The target is a SpoIIIAH-like family protein from Paenibacillus.

Target sequence: APADAVTAETGSGTDQTADASKPAKDNTKADKDTAAANTEKTPAKDDAAILDEVASQSVSASSLFTNYLYEREQKNLKDQNDLLALINDMDKTPAENATAKEQLSKLEEKESKITGIEEQLQQKYGEAIVKEEAGETYTVVVLSDKLDVKQAVGIVDLVMKELSVTQDKIRVQYVSQQ

Starting minibinder sequence: SEEDYTEEELEELIELVRKIMNNRIFIDPNGGEGDGPYISREELKEYYEELKEILEKKKKKKQ

Modelled complex:
């Protein structure tokens, strides 16, 4: 019952009950401790948070990979479209337009290298993702019940060569179907 | 297989294994749950020695 007169004096920026309130009056700033829990349909979660959330729910190892790959594709398409808009923005300087062109080329090149690695690994493991982390580090996750030394070294070698990074930038993980 | 690698490829792989032993690559068996088992230094050392044996055989065949 939101018609309670008492709530008018407690409206110091929170409306919670049922909490389907859509007044834009007091939910945005004061709700930092609920904002992460109130994220609708998690459309803006970063790659690591999406992966951790699916794994902790233990829904399915296969859907962990599928969900991550879908969300990354959507983000990459958005980033490509944003850069194309900057390339063609008449309100930007030619240097800013050129920077956007360079950024788009680098995005496409990295996307191609990452998907190429994933396709090779998927031939051996069925499911694989390469996720980019901060500091030019990469985490490779493969679907496997076990990973021996030759497999792990082979994954590291492949990623080093394709992404031109040193081995200390690479972490290898595996996820079992259990 | 490693027997099919060239001498140069084997030398590169041997150096990679040596670097991994010295710099400890984090390999988590359950999706990064922290203190999970890593590939042991002993397993890496065995692989390193295996690769060196393969390389030495190739060098002897070329004499």
């Amino acid at each position: 019952a939101p018609a309670d007169a008492v709530t008018a004096e407690t409206g110091s920026g929170t409306d919670q009950t049922a909490d389907a309130s859509k007044p834009a009056k007091d939910n945005t700033k004061a709700d930092k401790d609920t904002a992460a829990a109130n994220t609708e349909k998690t459309p803006a979660k970063d790659d690591a948070a999406i992966l951790d959330e699916v794994a902790s729910q233990s829904v399915s190892a296969s859907s962990l990979f599928t969900n991550y790959l879908y969300e990354r594709e959507q983000k990459n398409l958005k980033d490509q479209n944003d850069l194309l808009a900057l390339i063609n923005d008449m309100d930007k300087t030619p240097a800013e337009n050129a920077t956007a062109k360079e950024q788009l080329s680098k995005l496409e090149e990295k996307e191609s290298k990452i998907t190429g690695i994933e396709e090779q690994l998927q031939q051996k493991y069925g499911e694989a993702i390469v996720k980019e982390e901060a500091g030019e580090t990469y985490t490779v996750v493969v679907l496997s019940d076990k990973l021996d030394v030759k497999q792990a070294v082979g994954i590291v070698d492949l990623v080093m060569k394709e992404l031109s990074v040193t081995q200390d930038k690479i972490r290898v993980q595996y996820v079992s179907q259990q | 297989s490693e027997e099919d690698y060239t001498e140069e490829e084997l030398e590169e792989l041997i150096e990679l294994v040596r670097k991994i032993m010295n710099n400890r690559i984090f390999i988590d068996p359950n999706g990064g749950e922290g203190d999970g088992p890593y590939i042991s230094r002993e397993e890496l050392k065995e692989y390193y020695e295996e690769l060196k044996e393969i390389l030495e055989k190739k060098k002897k065949k070329k004499q």

Every structure here is predicted, and every binding outcome is inferred from those models rather than measured.

## Mutant 1

The binder receives E2->M, E12->I, G31->R and I39->T, and its predicted affinity is far lower than that of the starting design, which remains the template. In the template, E12 forms a salt bridge with target K161, and I39 rests against target V149. Removing that charge and shrinking that hydrophobic side chain could both hurt, but the mutant cannot be placed reliably, so its contacts are unknown.

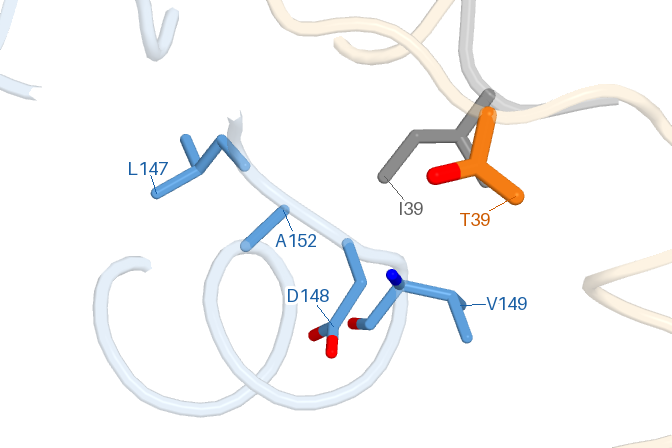
I39->T near target L147, D148, V149 and A152, with the old side chain gray, the new one orange and target residues blue. Only one of the repeated predictions is pictured each time, with dashes for its possible hydrogen bonds; the description keeps to bonds found in a majority of the models.

## Mutant 2

With I20->M, P29->N, E43->Q and Y47->Q, the binder greatly underperforms the template in silico. No dependable binding mode emerges. The template's Y47, on helix 2, lies across target V149, K150 and V153, while loop residue P29 meets target Y174. The polar amides replacing them probably cover these surfaces poorly.

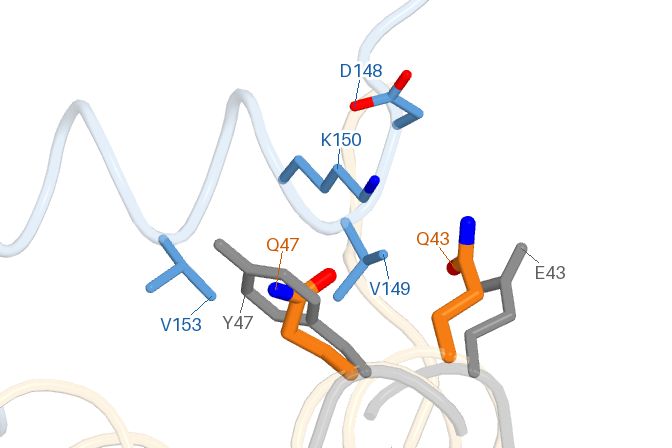
Y47->Q and E43->Q, overlaid on the template's pose, beside target V149, K150 and V153.

## Mutant 3

The single substitution G36->L makes the modelled interaction stronger. Glycine in this binder loop had no consistent contact, whereas leucine reaches target A152 and V172, probably filling a hydrophobic space between a helix and a strand. The binder also shifts: its L16 now meets target V156, and its Y38 lies against target V172 and hydrogen-bonds to that residue's backbone. This mutant becomes the template.

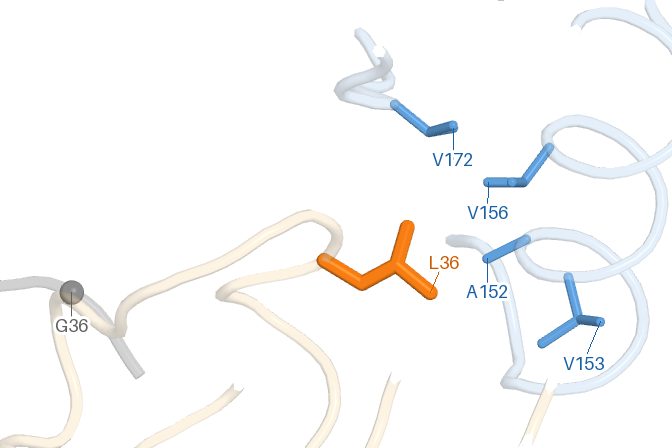
G36->L among target A152, V153, V156 and V172, with the old binder overlaid on the new pose.

## Mutant 4

The predicted effect of G34->Y, I39->M, E43->Q and E50->Q is strongly negative. In the template, E50 pairs with target K150, I39 sits against target D148 and V149, and the G34 backbone hydrogen-bonds to target R171. Neutral glutamine cannot keep the salt bridge, and tyrosine may crowd the loop, though the mutant's placement is too uncertain to show what matters.

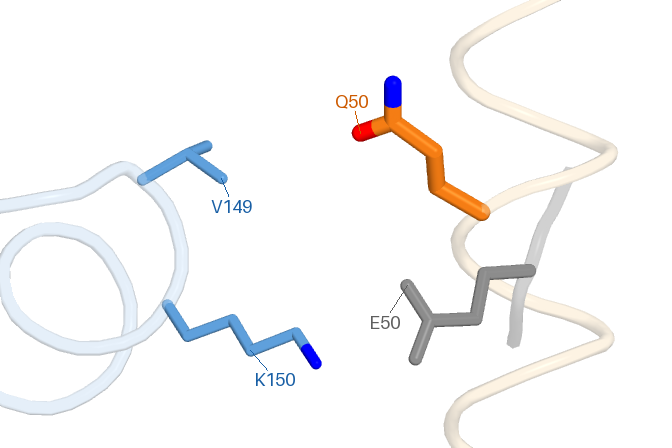
E50->Q, overlaid on the template's pose, next to target V149 and K150.

## Mutant 5

Combining L16->K and Y38->L gives much lower predicted affinity. The template's L16, on helix 1, nestles among target V153, V156, D157, M160 and Q167, where a charged lysine is likely costly to bury. Leucine at binder position 38 also lacks tyrosine's hydrogen-bonding hydroxyl. The mutant finds no convincing position, and either substitution could contribute.

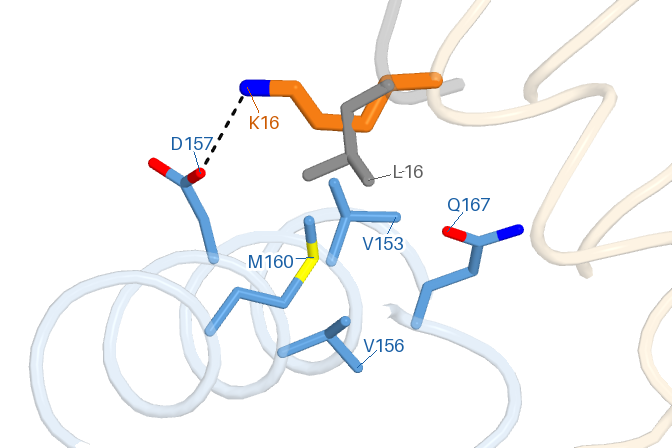
L16->K facing target V153, V156, D157, M160 and Q167.

## Mutant 6

A binder carrying D35->Q and E43->D outperforms the template in silico. Its old D35 simply leaned on target Q167. The longer glutamine, which can donate hydrogen bonds as well as accept them, bonds to the backbone of target Q167 and I170, while its own backbone pairs with target V172. Binder position 43 only grazes target V149 before and after, so Q35 seems the likelier cause, although it is not tested alone. Both substitutions enter the template.

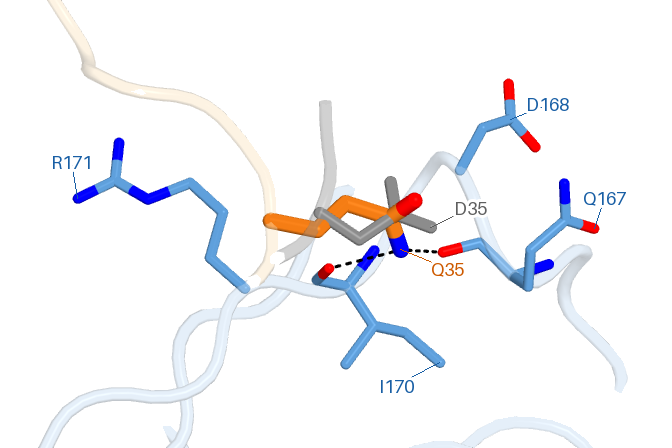
D35->Q alongside target Q167, D168, I170 and R171.

## Mutant 7

After E2->D, L16->V, G34->A and Y38->Q, the modelled interaction gets much weaker. The binder's shorter V16 still reaches target D157 and M160 but loses V153 and Q167, and Q38 gives up tyrosine's contacts with target L147, V172 and Y174. The binder moves, and its Q35 loses its hydrogen bonds to the target backbone. New contacts, including a salt bridge from binder D2 to target K150, apparently cannot compensate.

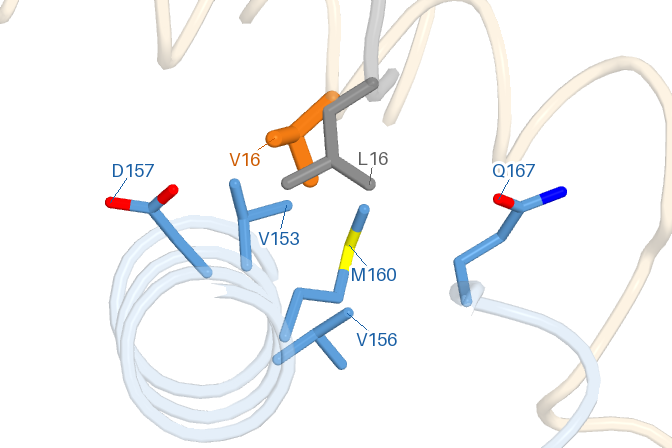
L16->V with target V153, V156, D157, M160 and Q167.

## Mutant 8

For L13->R, K19->E, G34->A and Y38->G, the predicted effect is positive. Where binder L13 only brushed target V153, arginine lies against it and forms a salt bridge with target D157, a plausible use of its long stem and charged tip. Binder E19 keeps the contact with target Q167, and A34 stays marginal.

Elsewhere, binder I20 gains contact with target V153 and N23 hydrogen-bonds to target Q167, though E12 comes near the like-charged target D157. Glycine at position 38 surrenders nearly all of tyrosine's contacts, so that ring is dispensable in this setting. All four substitutions are carried forward.

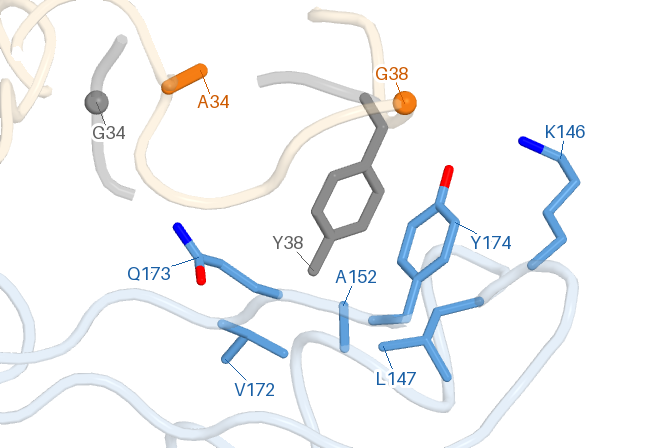
Y38->G and G34->A near target L147, A152, V172, Q173 and Y174.

## Mutant 9

Introducing E12->I, I20->Q, F26->V and E33->Y leaves predicted affinity far lower than the template's. Binder I12 cannot keep the salt bridge to target K161, and V26 loses the contact phenylalanine made with target R171. In a shifted pose, Q20 trades target V153 for Q167, and Y33 settles against target T137, D168, K169 and I170. Binder Q35 also loses its hydrogen bonds to target Q167, so the new contacts seem a poor exchange.

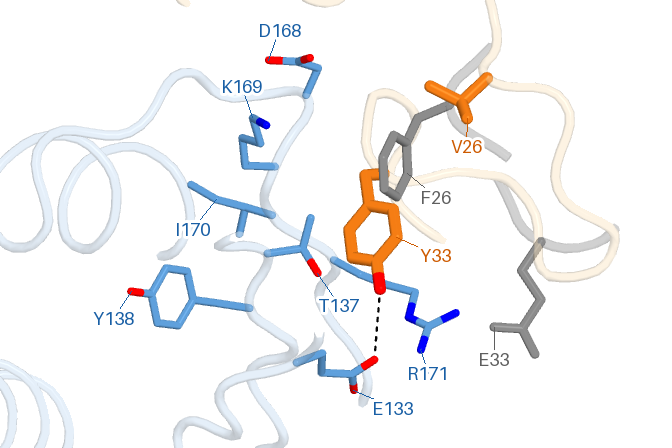
E33->Y and F26->V near target T137, D168, K169, I170 and R171, with the old binder overlaid on the new pose.

## Mutant 10

The pair G38->D and Y47->Q underperforms in silico by a wide margin. Binder Q47 still touches target V149 and K150 but no longer reaches V153, and D38 finds no lasting partner. The binder repositions, losing hydrogen bonds from its N23 and Q35 to target Q167. Tyrosine's broad ring may help hold helix 2 in place, although the added loop charge could also matter.

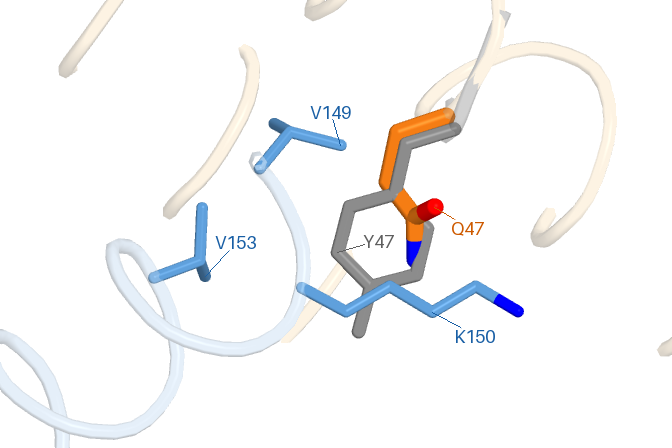
Y47->Q against target V149, K150 and V153.

## Mutant 11

With E33->P and I39->A, the modelled interaction gets weaker. Binder A39 retains target V149 but loses D148, and P33 drops glutamate's already faint contacts. Hydrogen bonds to target Q167 pass from binder N23 and Q35 to R24. The cost may come from the smaller side chain at 39, or from proline restricting the loop.

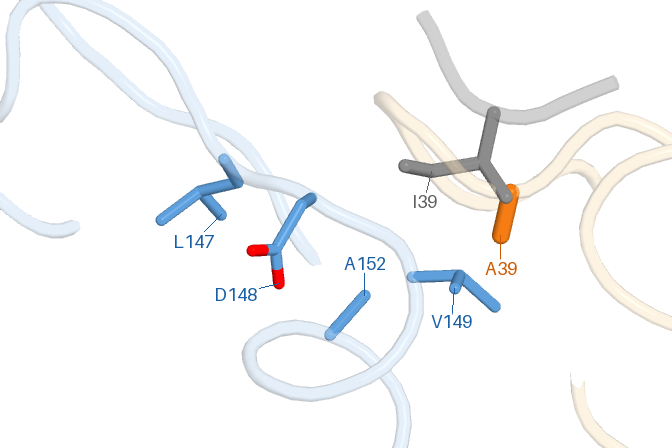
I39->A beside target L147, D148, V149 and A152.

## Mutant 12

Together, E2->I, V17->N, E33->T and Y47->R have a large negative predicted effect. The model cannot settle on a binding position. In the template, V17 and Y47 both cover target V153, and E2 lies against target K150. Asparagine is probably a poor partner for that valine, while arginine would bring a positive charge near the lysine just as a negative one is removed.

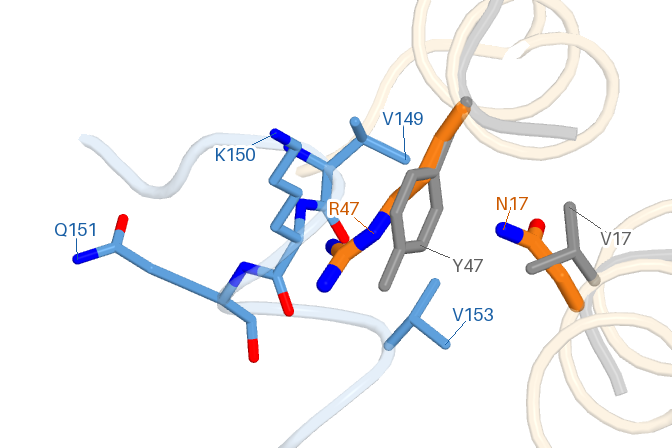
Y47->R and V17->N, overlaid on the template's pose, near target V149, K150 and V153.

## Mutant 13

Predicted affinity with R13->I, Q35->F, L36->F and Y47->D is far lower. No trustworthy complex results, but the chemistry suggests several causes. The new side chains cannot reproduce R13's salt bridge with target D157 or Q35's side-chain hydrogen bonds. Phenylalanine may be too bulky for L36's place by target A152 and V172, and aspartate lacks Y47's nonpolar surface.

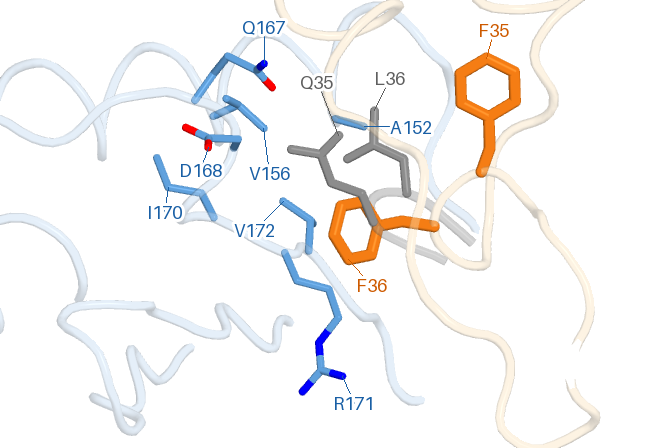
Q35->F and L36->F, overlaid on the template's pose, by target A152, Q167, I170 and V172.

## Mutant 14

The combination of E19->A, D28->K, I39->V and Y47->R underperforms the template in silico. Binder A19 maintains contact with target Q167, but V39 loses target D148 and R47 loses target V153. Binder D28 had no regular partner in the template, whereas K28 lies against target R171, putting two positive charges together. Repulsion and reduced coverage probably both contribute.

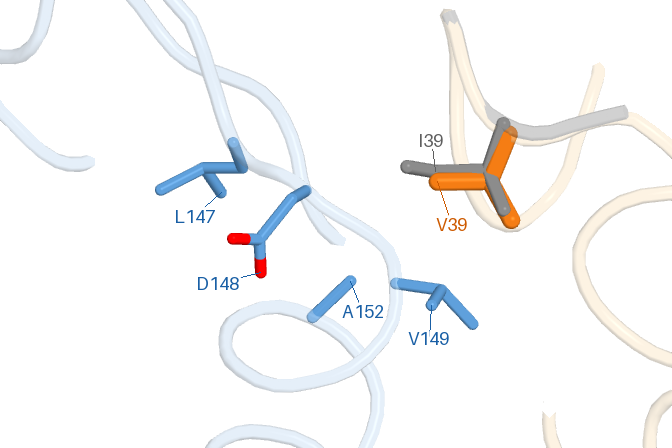
I39->V next to target L147, D148, V149 and A152.

## Mutant 15

Substituting V17->Y and I20->T makes the modelled interaction much weaker. Both original helix 1 residues press against target V153. Tyrosine may be too large there and threonine too small and polar, but the mutant has no reliable placement against which to check either idea.

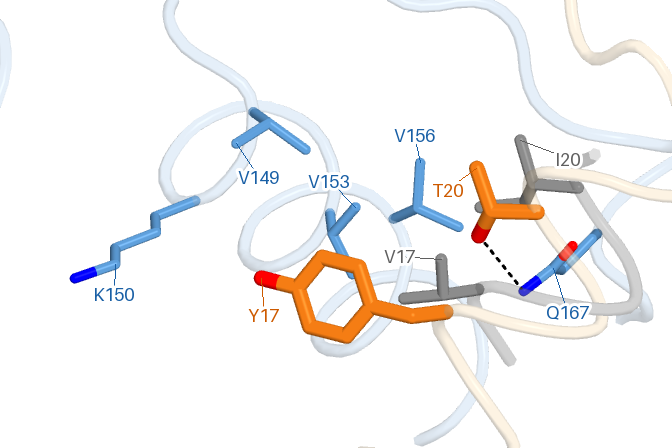
I20->T and V17->Y around target V149, V153, V156 and Q167.

## Mutant 16

For L16->W and V17->S, the predicted effect is strongly negative. Binder W16 keeps all of leucine's partners and adds target V156, while S17 lets go of target V153. The binder shifts, and the salt bridge between its E12 and target K161 breaks. The large ring may displace a helix that serine no longer helps anchor, so touching more residues need not mean fitting better.

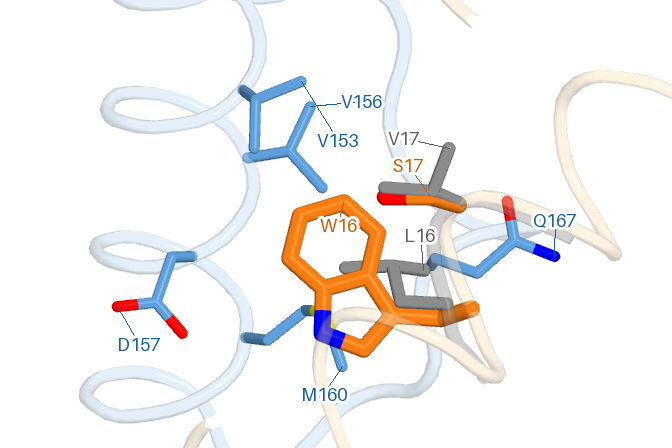
L16->W and V17->S near target V153, V156, D157 and M160, with the old binder overlaid on the new pose.

## The resulting design

Mutant 8 is the best design overall, with far higher predicted affinity than the start. It carries G36->L from mutant 3, D35->Q and E43->D from mutant 6, and its own L13->R, K19->E, G34->A and Y38->G.

Final sequence: SEEDYTEEELEERIELVREIMNNRIFIDPNGGEAQLPGISREDLKEYYEELKEILEKKKKKKQ

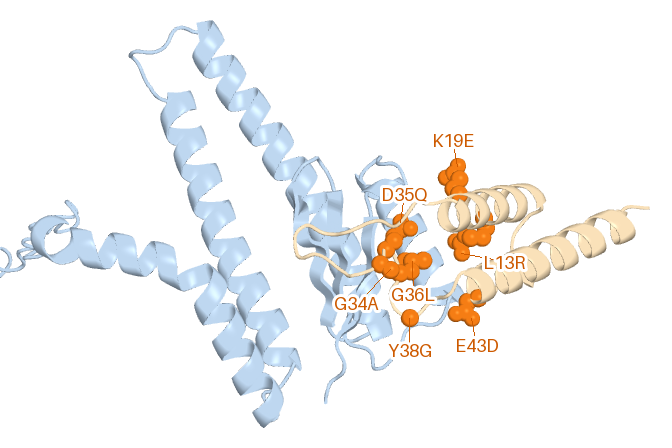
The final complex, with the target pale blue, the binder pale orange and side chains that differ from the start as orange spheres.

## What this target wants

The predictions favor close-fitting nonpolar cover for the target's V149, A152, V153, M160 and V172. The binder supplies it with medium-sized aliphatic residues on helix 1 (L16, V17 and I20), L36 and I39 in the loop, and L44 and aromatic Y47 on helix 2. Only leucine at 36 is tested alone, so the other preferences are inferred from contacts and combined substitutions.

Around that core, the models favor matched polar partners. Binder Q35 hydrogen-bonds to the target backbone at Q167, I170 and V172, and binder N23 bonds to target Q167. Binder E12, R13 and E50 offer opposite charges to target K161, D157 and K150, respectively, while the ring of binder F26 rests on target R171.

The predictions argue against charge or a marked size change at binder position 16, polar or oversized residues at 17 and 20, smaller side chains at 39, and polar or charged replacements for the ring at 47. They also suggest keeping new positive charges away from target K150 and R171.